Interviewer: The target is a tail protein from a viral metagenome, possibly just one domain of it: MPIYASPLRSDVAYMIDDQPIVFHRYILITGDGVDTGNSWQWNASYKGRIDPLGQNVWFSQKNVLGETAKRVYTVLLPYTAVGLDTGDKMELYTIGGVSRGTFTVLYVDEYYDSSGSAWKVEANVERWQG

The starting antibody Fv, numbered sequentially along each chain, is: VH: QVQLVQSGAEVKKPGSSVKVSCKASGGSFNNYQIIWVRQAPGQGLEWMGRIIPLLNIVNYAQKFQGRVTITADKSTTTAYMELSSLRSEDTAVYYCARSTLSRRKPGFADWGQGTLVTVSS VL: DIQMTQSPSTLSASVGDRVTITCRASQSISNYLAWYQQKPGKAPKLLIYKASNLQSGVPSRFSGSGSGTEFTLTISSLQPDDFATYYCQQTYRRLSTFGQGTKLEIK

The predicted pose of the binder on its target:
Amino acid sequence: MPIYASPLRSDVAYMIDDQPIVFHRYILITGDGVDTGNSWQWNASYKGRIDPLGQNVWFSQKNVLGETAKRVYTVLLPYTAVGLDTGDKMELYTIGGVSRGTFTVLYVDEYYDSSGSAWKVEANVERWQG
Amino acid sequence: QVQLVQSGAEVKKPGSSVKVSCKASGGSFNNYQIIWVRQAPGQGLEWMGRIIPLLNIVNYAQKFQGRVTITADKSTTTAYMELSSLRSEDTAVYYCARSTLSRRKPGFADWGQGTLVTVSS
Amino acid sequence: DIQMTQSPSTLSASVGDRVTITCRASQSISNYLAWYQQKPGKAPKLLIYKASNLQSGVPSRFSGSGSGTEFTLTISSLQPDDFATYYCQQTYRRLSTFGQGTKLEIK
């Protein structure tokens, strides 16, 4: 039976290289994730891509008349980003070293092929308001 | 501490639909996942689907794809599960549950009281 | 889908016994396994998450172990309150699945 070489990882790399961003992932090692008293440890770095979600999304809407509307972004990362988790912090840079800001991870989706091998990580993120 | 309160028991005819509600109070709703699990009499637990209200992301088990619709109303912190084309084998207790989106603590720690749906002719 | 198989289906034991329940996954799920206790007419109660982590408020006589495809729940000294049905659950994929259950009965 022929093994169809999945171009899935190659397709992801191609899409990333269209508008590449460097992501530095940090994990919380002390504190509760609120700004005061937290300690963050670098975990890994990836070349990835970030785009706005296709719609403006209310995601921190308060029950009262709080008008905090925060744009949710979609992040595309290589399969090596398996393990990224909600609550992680990411610092983003252009390839040339220009900061694109700091983001917190809201949700992570890991994609696996039929053989069980990871080929893509997608995440939803919001800008860190720290 | 979050409480998940579900709508009351229902008796339905085959071929009809049922919509069960799950209201969250005393805790966070939008940035969690709300899961629906059913249990037929004398049987085990069956994962049906989930919603992430913050992102409006919905996923269904393949067995229920096409018959189940899961929605949420963020303003009332209420999730809904609607099951259509009911059959007698859909007689079960339907539970909602809440879980964090983080993989650090992934189990379903908060459960509703369950809603008995009986499908009979 | 990842199939979860529990054994035994029914277990008879006496107060004070050490009890072990096994759960097997059809493929590796790393340590992403949860254990639940359910009593008749009640919702399931989370006991263990990530194979070995005790949920807050769960007595220390409960413990979990395993990784990959094979997992165990152990009750070190069975109490009257522990007679119930136990379920394992893979929490590895977003489309989660449960084992068929193990009913723990008084001998």
């Amino acid at each position: 039976m022929p093994i169809y070489a999945s171009p899935l990882r190659s397709d992801v790399a191609y899409m990333i290289d269209d508008q590449p961003i460097v992501f530095h992932r940090y994990i919380l090692i002390t504190g509760d994730g609120v700004d005061t008293g937290n300690s963050w440890q670098w975990n890994a770095s990836y070349k990835g891509r970030i785009d706005p979600l296709g719609q403006n999304v209310w995601f921190s809407q308060k029950n009262v008349l709080g008008e905090t509307a925060k744009r949710v972004y979609t992040v595309l990362l290589p399969y090596t980003a398996v393990g990224l988790d909600t609550g992680d912090k990411m610092e983003l840079y252009t390839i040339g070293g220009v900061s694109r800001g700091t983001f917190t991870v809201l949700y992570v989706d890991e994609y696996y092929d039929s053989s069980g091998s990871a080929w893509k990580v997608e995440a939803n993120v919001e800008r860190w308001q720290g | 501490q979050v409480q998940l309160v579900q709508s009351g028991a229902e008796v339905k005819k085959p071929g009809s639909s049922v919509k069960v509600s799950c209201k969250a109070s005393g805790g966070s709703f939008n940035n969690y996942q709300i899961i629906w699990v059913r249990q037929a009499p004398g049987q085990g637990l069956e994962w049906m689907g989930r919603i992430i209200p913050l992102l409006n992301i919905v996923n269904y088990a393949q067995k229920f794809q096409g018959r189940v619709t899961i929605t949420a109303d963020k303003s009332t912190t209420t999730a809904y599960m609607e099951l259509s084309s009911l059959r007698s084998e859909d007689t079960a207790v339907y539970y909602c549950a809440r879980s964090t989106l983080s993989r650090r603590k992934p189990g379903f720690a908060d459960w509703g009281q369950g809603t008995l749906v009986t499908v009979s002719s | 889908d990842i199939q979860m198989t529990q054994s035994p289906s029914t277990l008879s034991a006496s107060v004070g016994d050490r009890v072990t329940i096994t759960c097997r996954a059809s493929q590796s799920i790393s340590n992403y396994l949860a254990w639940y206790q359910q009593k008749p007419g009640k919702a399931p109660k989370l006991l263990i998450y990530k194979a070995s982590n005790l949920q807050s408020g769960v007595p220390s006589r409960f413990s979990g172990s395993g990784s990959g495809t094979e997992f165990t729940l152990t009750i070190s000294s069975l109490q009257p309150d522990d007679f119930a049905t136990y379920y394992c659950q893979q929490t590895y994929r977003r489309l989660s699945t449960f084992g068929q259950g193990t009913k723990l009965e008084i001998k």

Designer: Every structure and outcome here reflects a model's prediction of the interface, not a laboratory measurement.

Interviewer: The first trial is VH R104Y, in CDR-H3. What happens?

Designer: Predicted affinity is much lower. VH Arg104 forms salt bridges with the target's Asp85 and Asp88 and hydrogen-bonds to its Thr86 backbone. With tyrosine, the model cannot place the antibody reliably. A bulky, uncharged ring probably suits this acidic patch poorly.

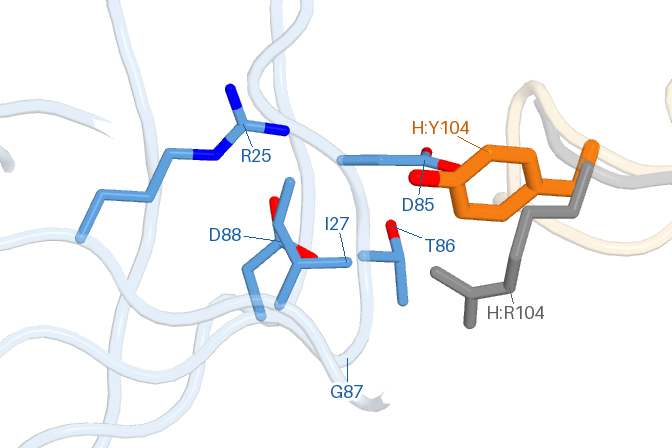
VH R104Y near Asp85, Thr86 and Asp88, with the old side chain gray, the new one orange and target residues blue. Dashes in these pictures mark polar contacts in a single prediction; the text goes by what most predictions agree on, which may be fewer bonds.

Interviewer: What about VH L54F/I57Y/L101Y/S102D, spanning CDR-H2 and CDR-H3?

Designer: The set is predicted to be severely damaging, and no dependable pose emerges. In the template, still the starting design, VH Leu54, Ile57 and Leu101 rest against the target's Phe59, Tyr107 and Thr86 respectively, and VH Ser102 hydrogen-bonds to its Asp85. Three rings may crowd the interface, and the new aspartate may repel Asp85, but the effects cannot be separated.

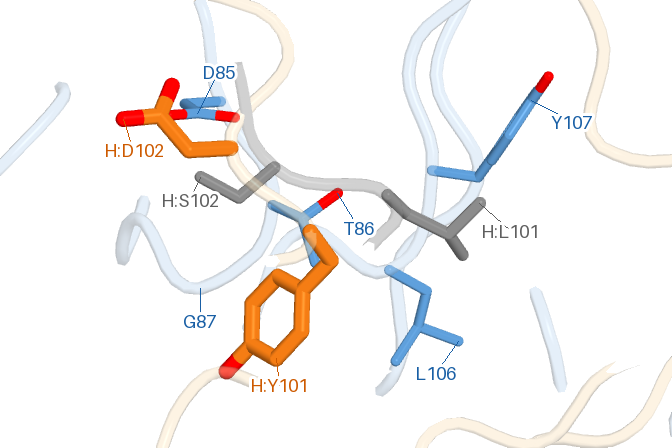
VH L101Y/S102D near target Asp85, Thr86 and Tyr107.

Interviewer: And VH Q33K/T100P/A109D with VL R93G?

Designer: Predicted binding is weaker. The VH positions make no lasting target contact before or after, while glycine removes VL Arg93's packing against the target's Tyr112. Elsewhere some packing appears, but VH Ile57 leaves the target's Tyr107 and VH Arg104 loses its bond to the target's Thr86. No single swap can be blamed.

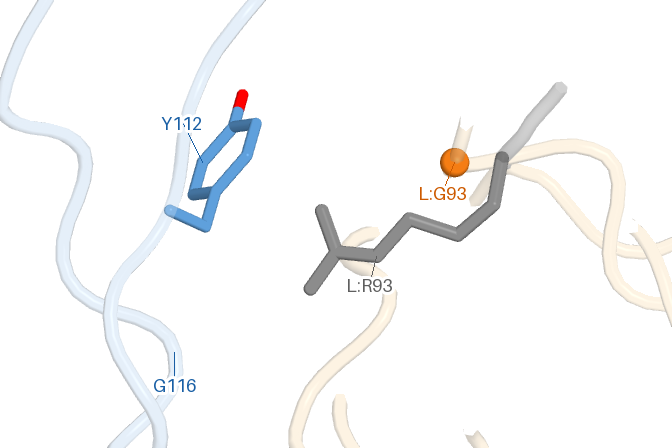
VL R93G near target Tyr112 and Gly116.

Interviewer: How does VH L54I/S102M/R104S with VL S30V fare?

Designer: It is predicted to be beneficial and becomes the template. The pose shifts. VH Ser104 gives up arginine's salt bridges but hydrogen-bonds to the target's Asp85 through both backbone and side chain, so a positive charge is not essential here. VH Met102 packs against Asp85 in place of serine's hydrogen bond, and VH Ile54 only grazes the target's Lys70.

In CDR-L1, VL Val30 reaches the target's Tyr112, where serine had no steady partner, and VL Tyr32 gains a hydrogen bond to the target's Glu110. The credit belongs to the group.

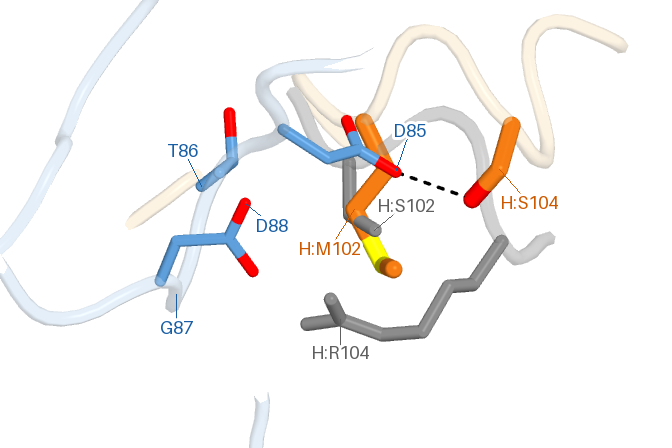
VH S102M/R104S near target Asp85, Thr86 and Asp88.

Interviewer: What does VL R93H do, in CDR-L3?

Designer: It is predicted to be deleterious. In this template, VL Arg93 forms a salt bridge with the target's Asp109 and lies against its Tyr111. Histidine, shorter and mostly uncharged, keeps neither contact, and the packing gained elsewhere apparently fails to compensate.

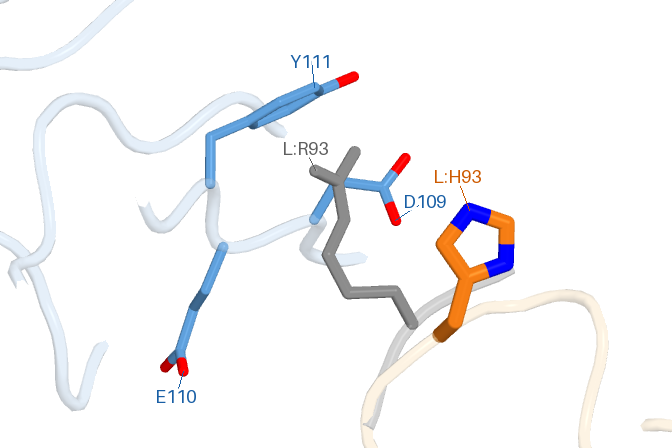
VL R93H near target Asp109, Glu110 and Tyr111.

Interviewer: Next is VH R50T/L101Y with VL S28Y/Y32I.

Designer: Predicted affinity is far lower, and the binding mode becomes uncertain. The swaps remove the side chains behind two hydrogen bonds, VH Arg50 to the target's Tyr107 and VL Tyr32 to its Glu110. They also put rings at VH Leu101, which sits against the target's Thr86 and Tyr107, and at VL Ser28, which skims its Gly116. Any of these could contribute.

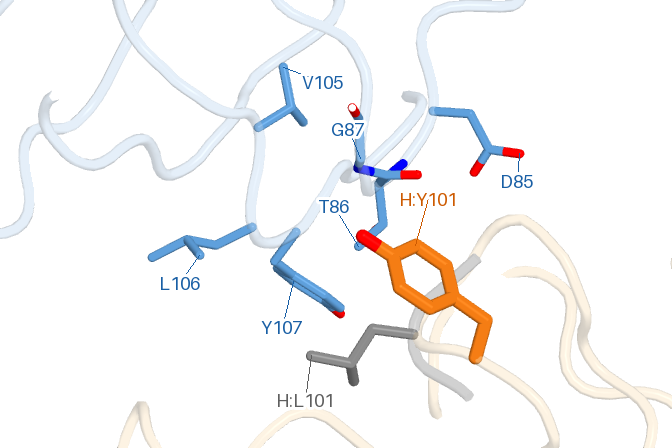
VH L101Y, overlaid on the template's pose, near target Thr86, Leu106 and Tyr107.

Interviewer: And VL Y92I, in CDR-L3?

Designer: Predicted binding is stronger, so this swap is carried forward. Isoleucine packs against the target's Tyr112, as tyrosine did. VL Arg93 leaves the target's Tyr111, but VL Gln27 now meets the target's Ser114, and VL Ser28 forms a backbone-to-backbone hydrogen bond with that same serine. The smaller side chain may let CDR-L1 settle closer.

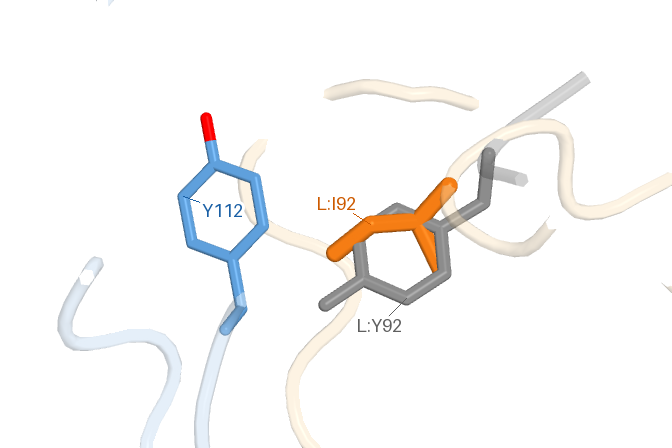
VL Y92I beside target Tyr112.

Interviewer: What comes of VH L101G?

Designer: This swap is predicted to be highly deleterious. VH Leu101 packs against the target's Tyr107 while its backbone hydrogen-bonds to the target's Thr86. Glycine scarcely reaches either, and the pose moves. Leucine probably both fills a space and steadies the loop.

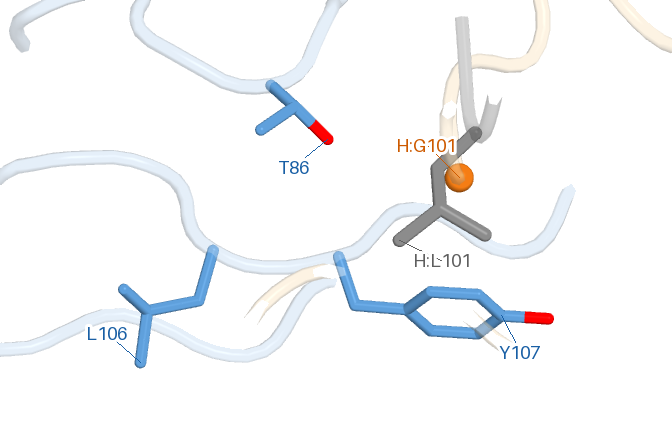
VH L101G near target Thr86, Leu106 and Tyr107.

Interviewer: And its CDR-H3 neighbor, with VH R103Y?

Designer: Predicted binding is much weaker. VH Arg103 makes a backbone hydrogen bond to the target's Asp85, lies along its Val108 and forms a salt bridge with its Glu110. Tyrosine yields no trustworthy pose, plausibly because it lacks arginine's flexible reach and charge.

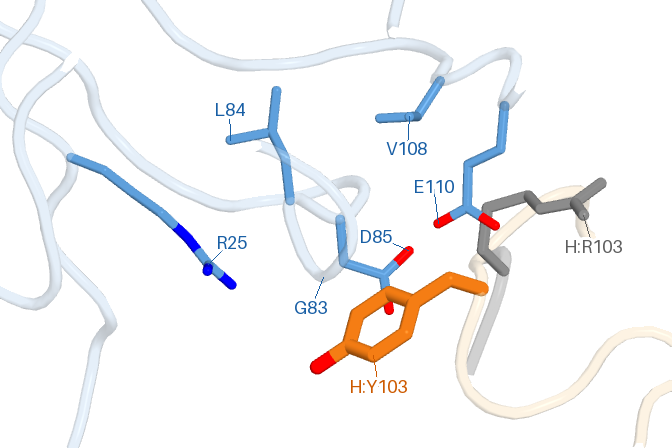
VH R103Y, overlaid on the template's pose, near target Asp85, Val108 and Glu110.

Interviewer: What about VH I52A/R103S with VL I92T/R94S?

Designer: Together they are predicted to be very damaging, with no settled pose. The swaps shrink VH Ile52 and VL Ile92, which pack against the target's Tyr107 and Tyr112. They also remove the charges that pair VH Arg103 with the target's Glu110 and VL Arg94 with its Asp109. Their individual costs remain unknown.

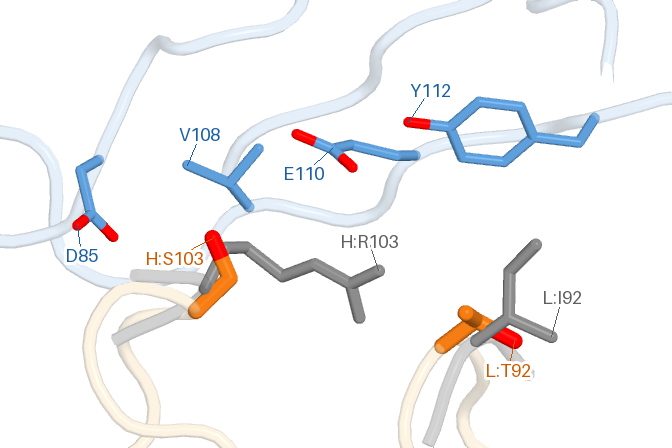
VH R103S and VL I92T, overlaid on the template's pose, near target Asp85, Glu110 and Tyr112.

Interviewer: How does VL R93N turn out?

Designer: Predicted affinity is higher, and asparagine joins the template. By now VL Arg93 merely brushes the target's Tyr112, and asparagine has no steady target contact, so contacts don't explain the gain. Unlike histidine earlier, it replaces an arginine that has already lost its salt bridge.

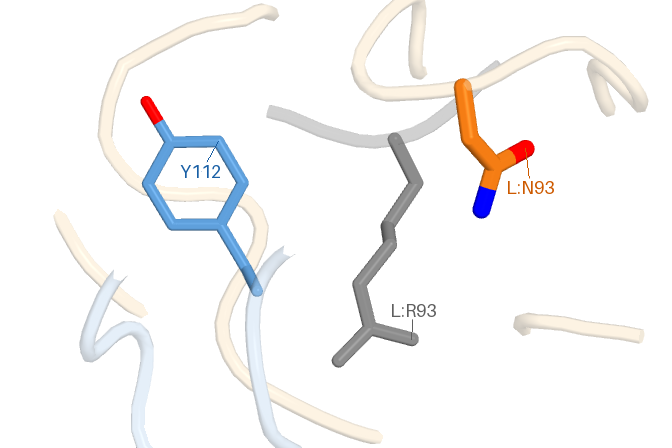
VL R93N near target Tyr112.

Interviewer: And next door, VL R94P?

Designer: The swap is predicted to be neutral, and the template keeps arginine. Proline loses the salt bridge to the target's Asp109 and only lightly touches that residue and Tyr107. The bridge seems dispensable, unless proline's rigidity offsets its loss.

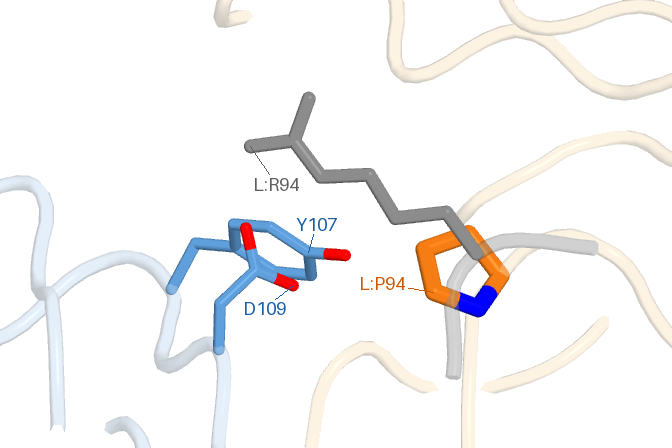
VL R94P near target Tyr107 and Asp109.

Interviewer: What does VH N30V do, in CDR-H1?

Designer: Predicted affinity is essentially unchanged, so the swap is not kept. VH Asn30 just grazes the target's Phe59 and Ser60, and valine makes no lasting contact. Little seems to be at stake at this edge.

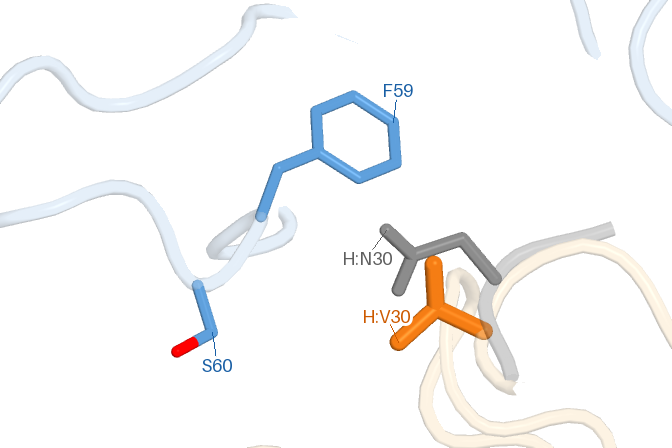
VH N30V near target Phe59 and Ser60.

Interviewer: And VL V30S, restoring the original serine?

Designer: Predicted binding is weaker. VL Val30 nestles against the target's Tyr112 and Gly116, and serine holds neither. VL Ser28 also loses its contacts with the target's Ser114 and Ser115, and VH Ile54 slips off the target's Phe59. This isolates valine's contribution and suggests its nonpolar packing anchors CDR-L1.

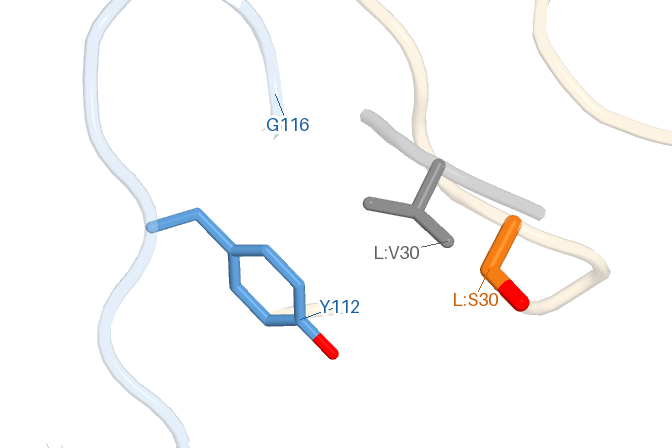
VL V30S near target Tyr112 and Gly116.

Interviewer: Which design is best overall?

Designer: The one carrying VH L54I/S102M/R104S and VL S30V/Y92I/R93N. Its modelled interface is confident, and its predicted affinity is far higher than the starting design's.

Its sequence is: VH: QVQLVQSGAEVKKPGSSVKVSCKASGGSFNNYQIIWVRQAPGQGLEWMGRIIPILNIVNYAQKFQGRVTITADKSTTTAYMELSSLRSEDTAVYYCARSTLMRSKPGFADWGQGTLVTVSS VL: DIQMTQSPSTLSASVGDRVTITCRASQSIVNYLAWYQQKPGKAPKLLIYKASNLQSGVPSRFSGSGSGTEFTLTISSLQPDDFATYYCQQTINRLSTFGQGTKLEIK

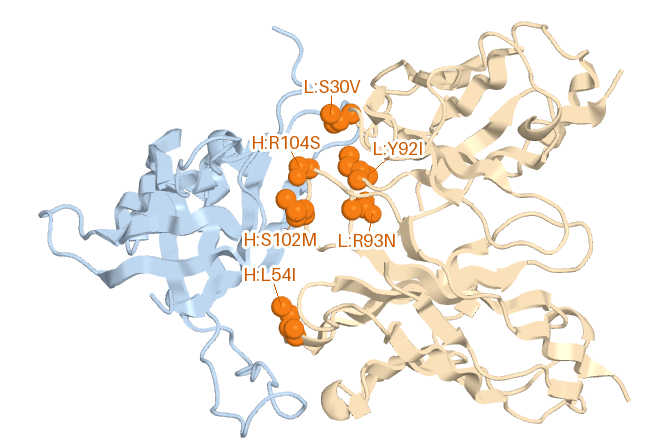
The final complex, with the target pale blue, the binder pale orange and side chains that differ from the start as orange spheres.

Interviewer: What does this target want from a binder?

Designer: The predictions favor a CDR-H3 that grips the target's Asp85 and Thr86 through backbone hydrogen bonds, with leucine at VH 101 and arginine at VH 103 reaching the target's Glu110. Methionine at VH 102 and serine at VH 104 fit, though neither is tested alone.

In the model, the target's Tyr107 is met by aliphatic side chains at VH 52, 55 and 101 and a hydrogen bond from VH Arg50. Its Tyr112 favors compact nonpolar partners, valine at VL 30 and isoleucine at VL 92, with VL Tyr32 bonding to its Glu110 nearby. Asparagine is favored at VL 93, while VH 30 and VL 94 show some latitude.

The predictions argue against tyrosine at VH 103 or 104, glycine at VH 101 and serine at VL 30. Tyrosine at VH 101 is also suspect, though it appears only alongside other swaps.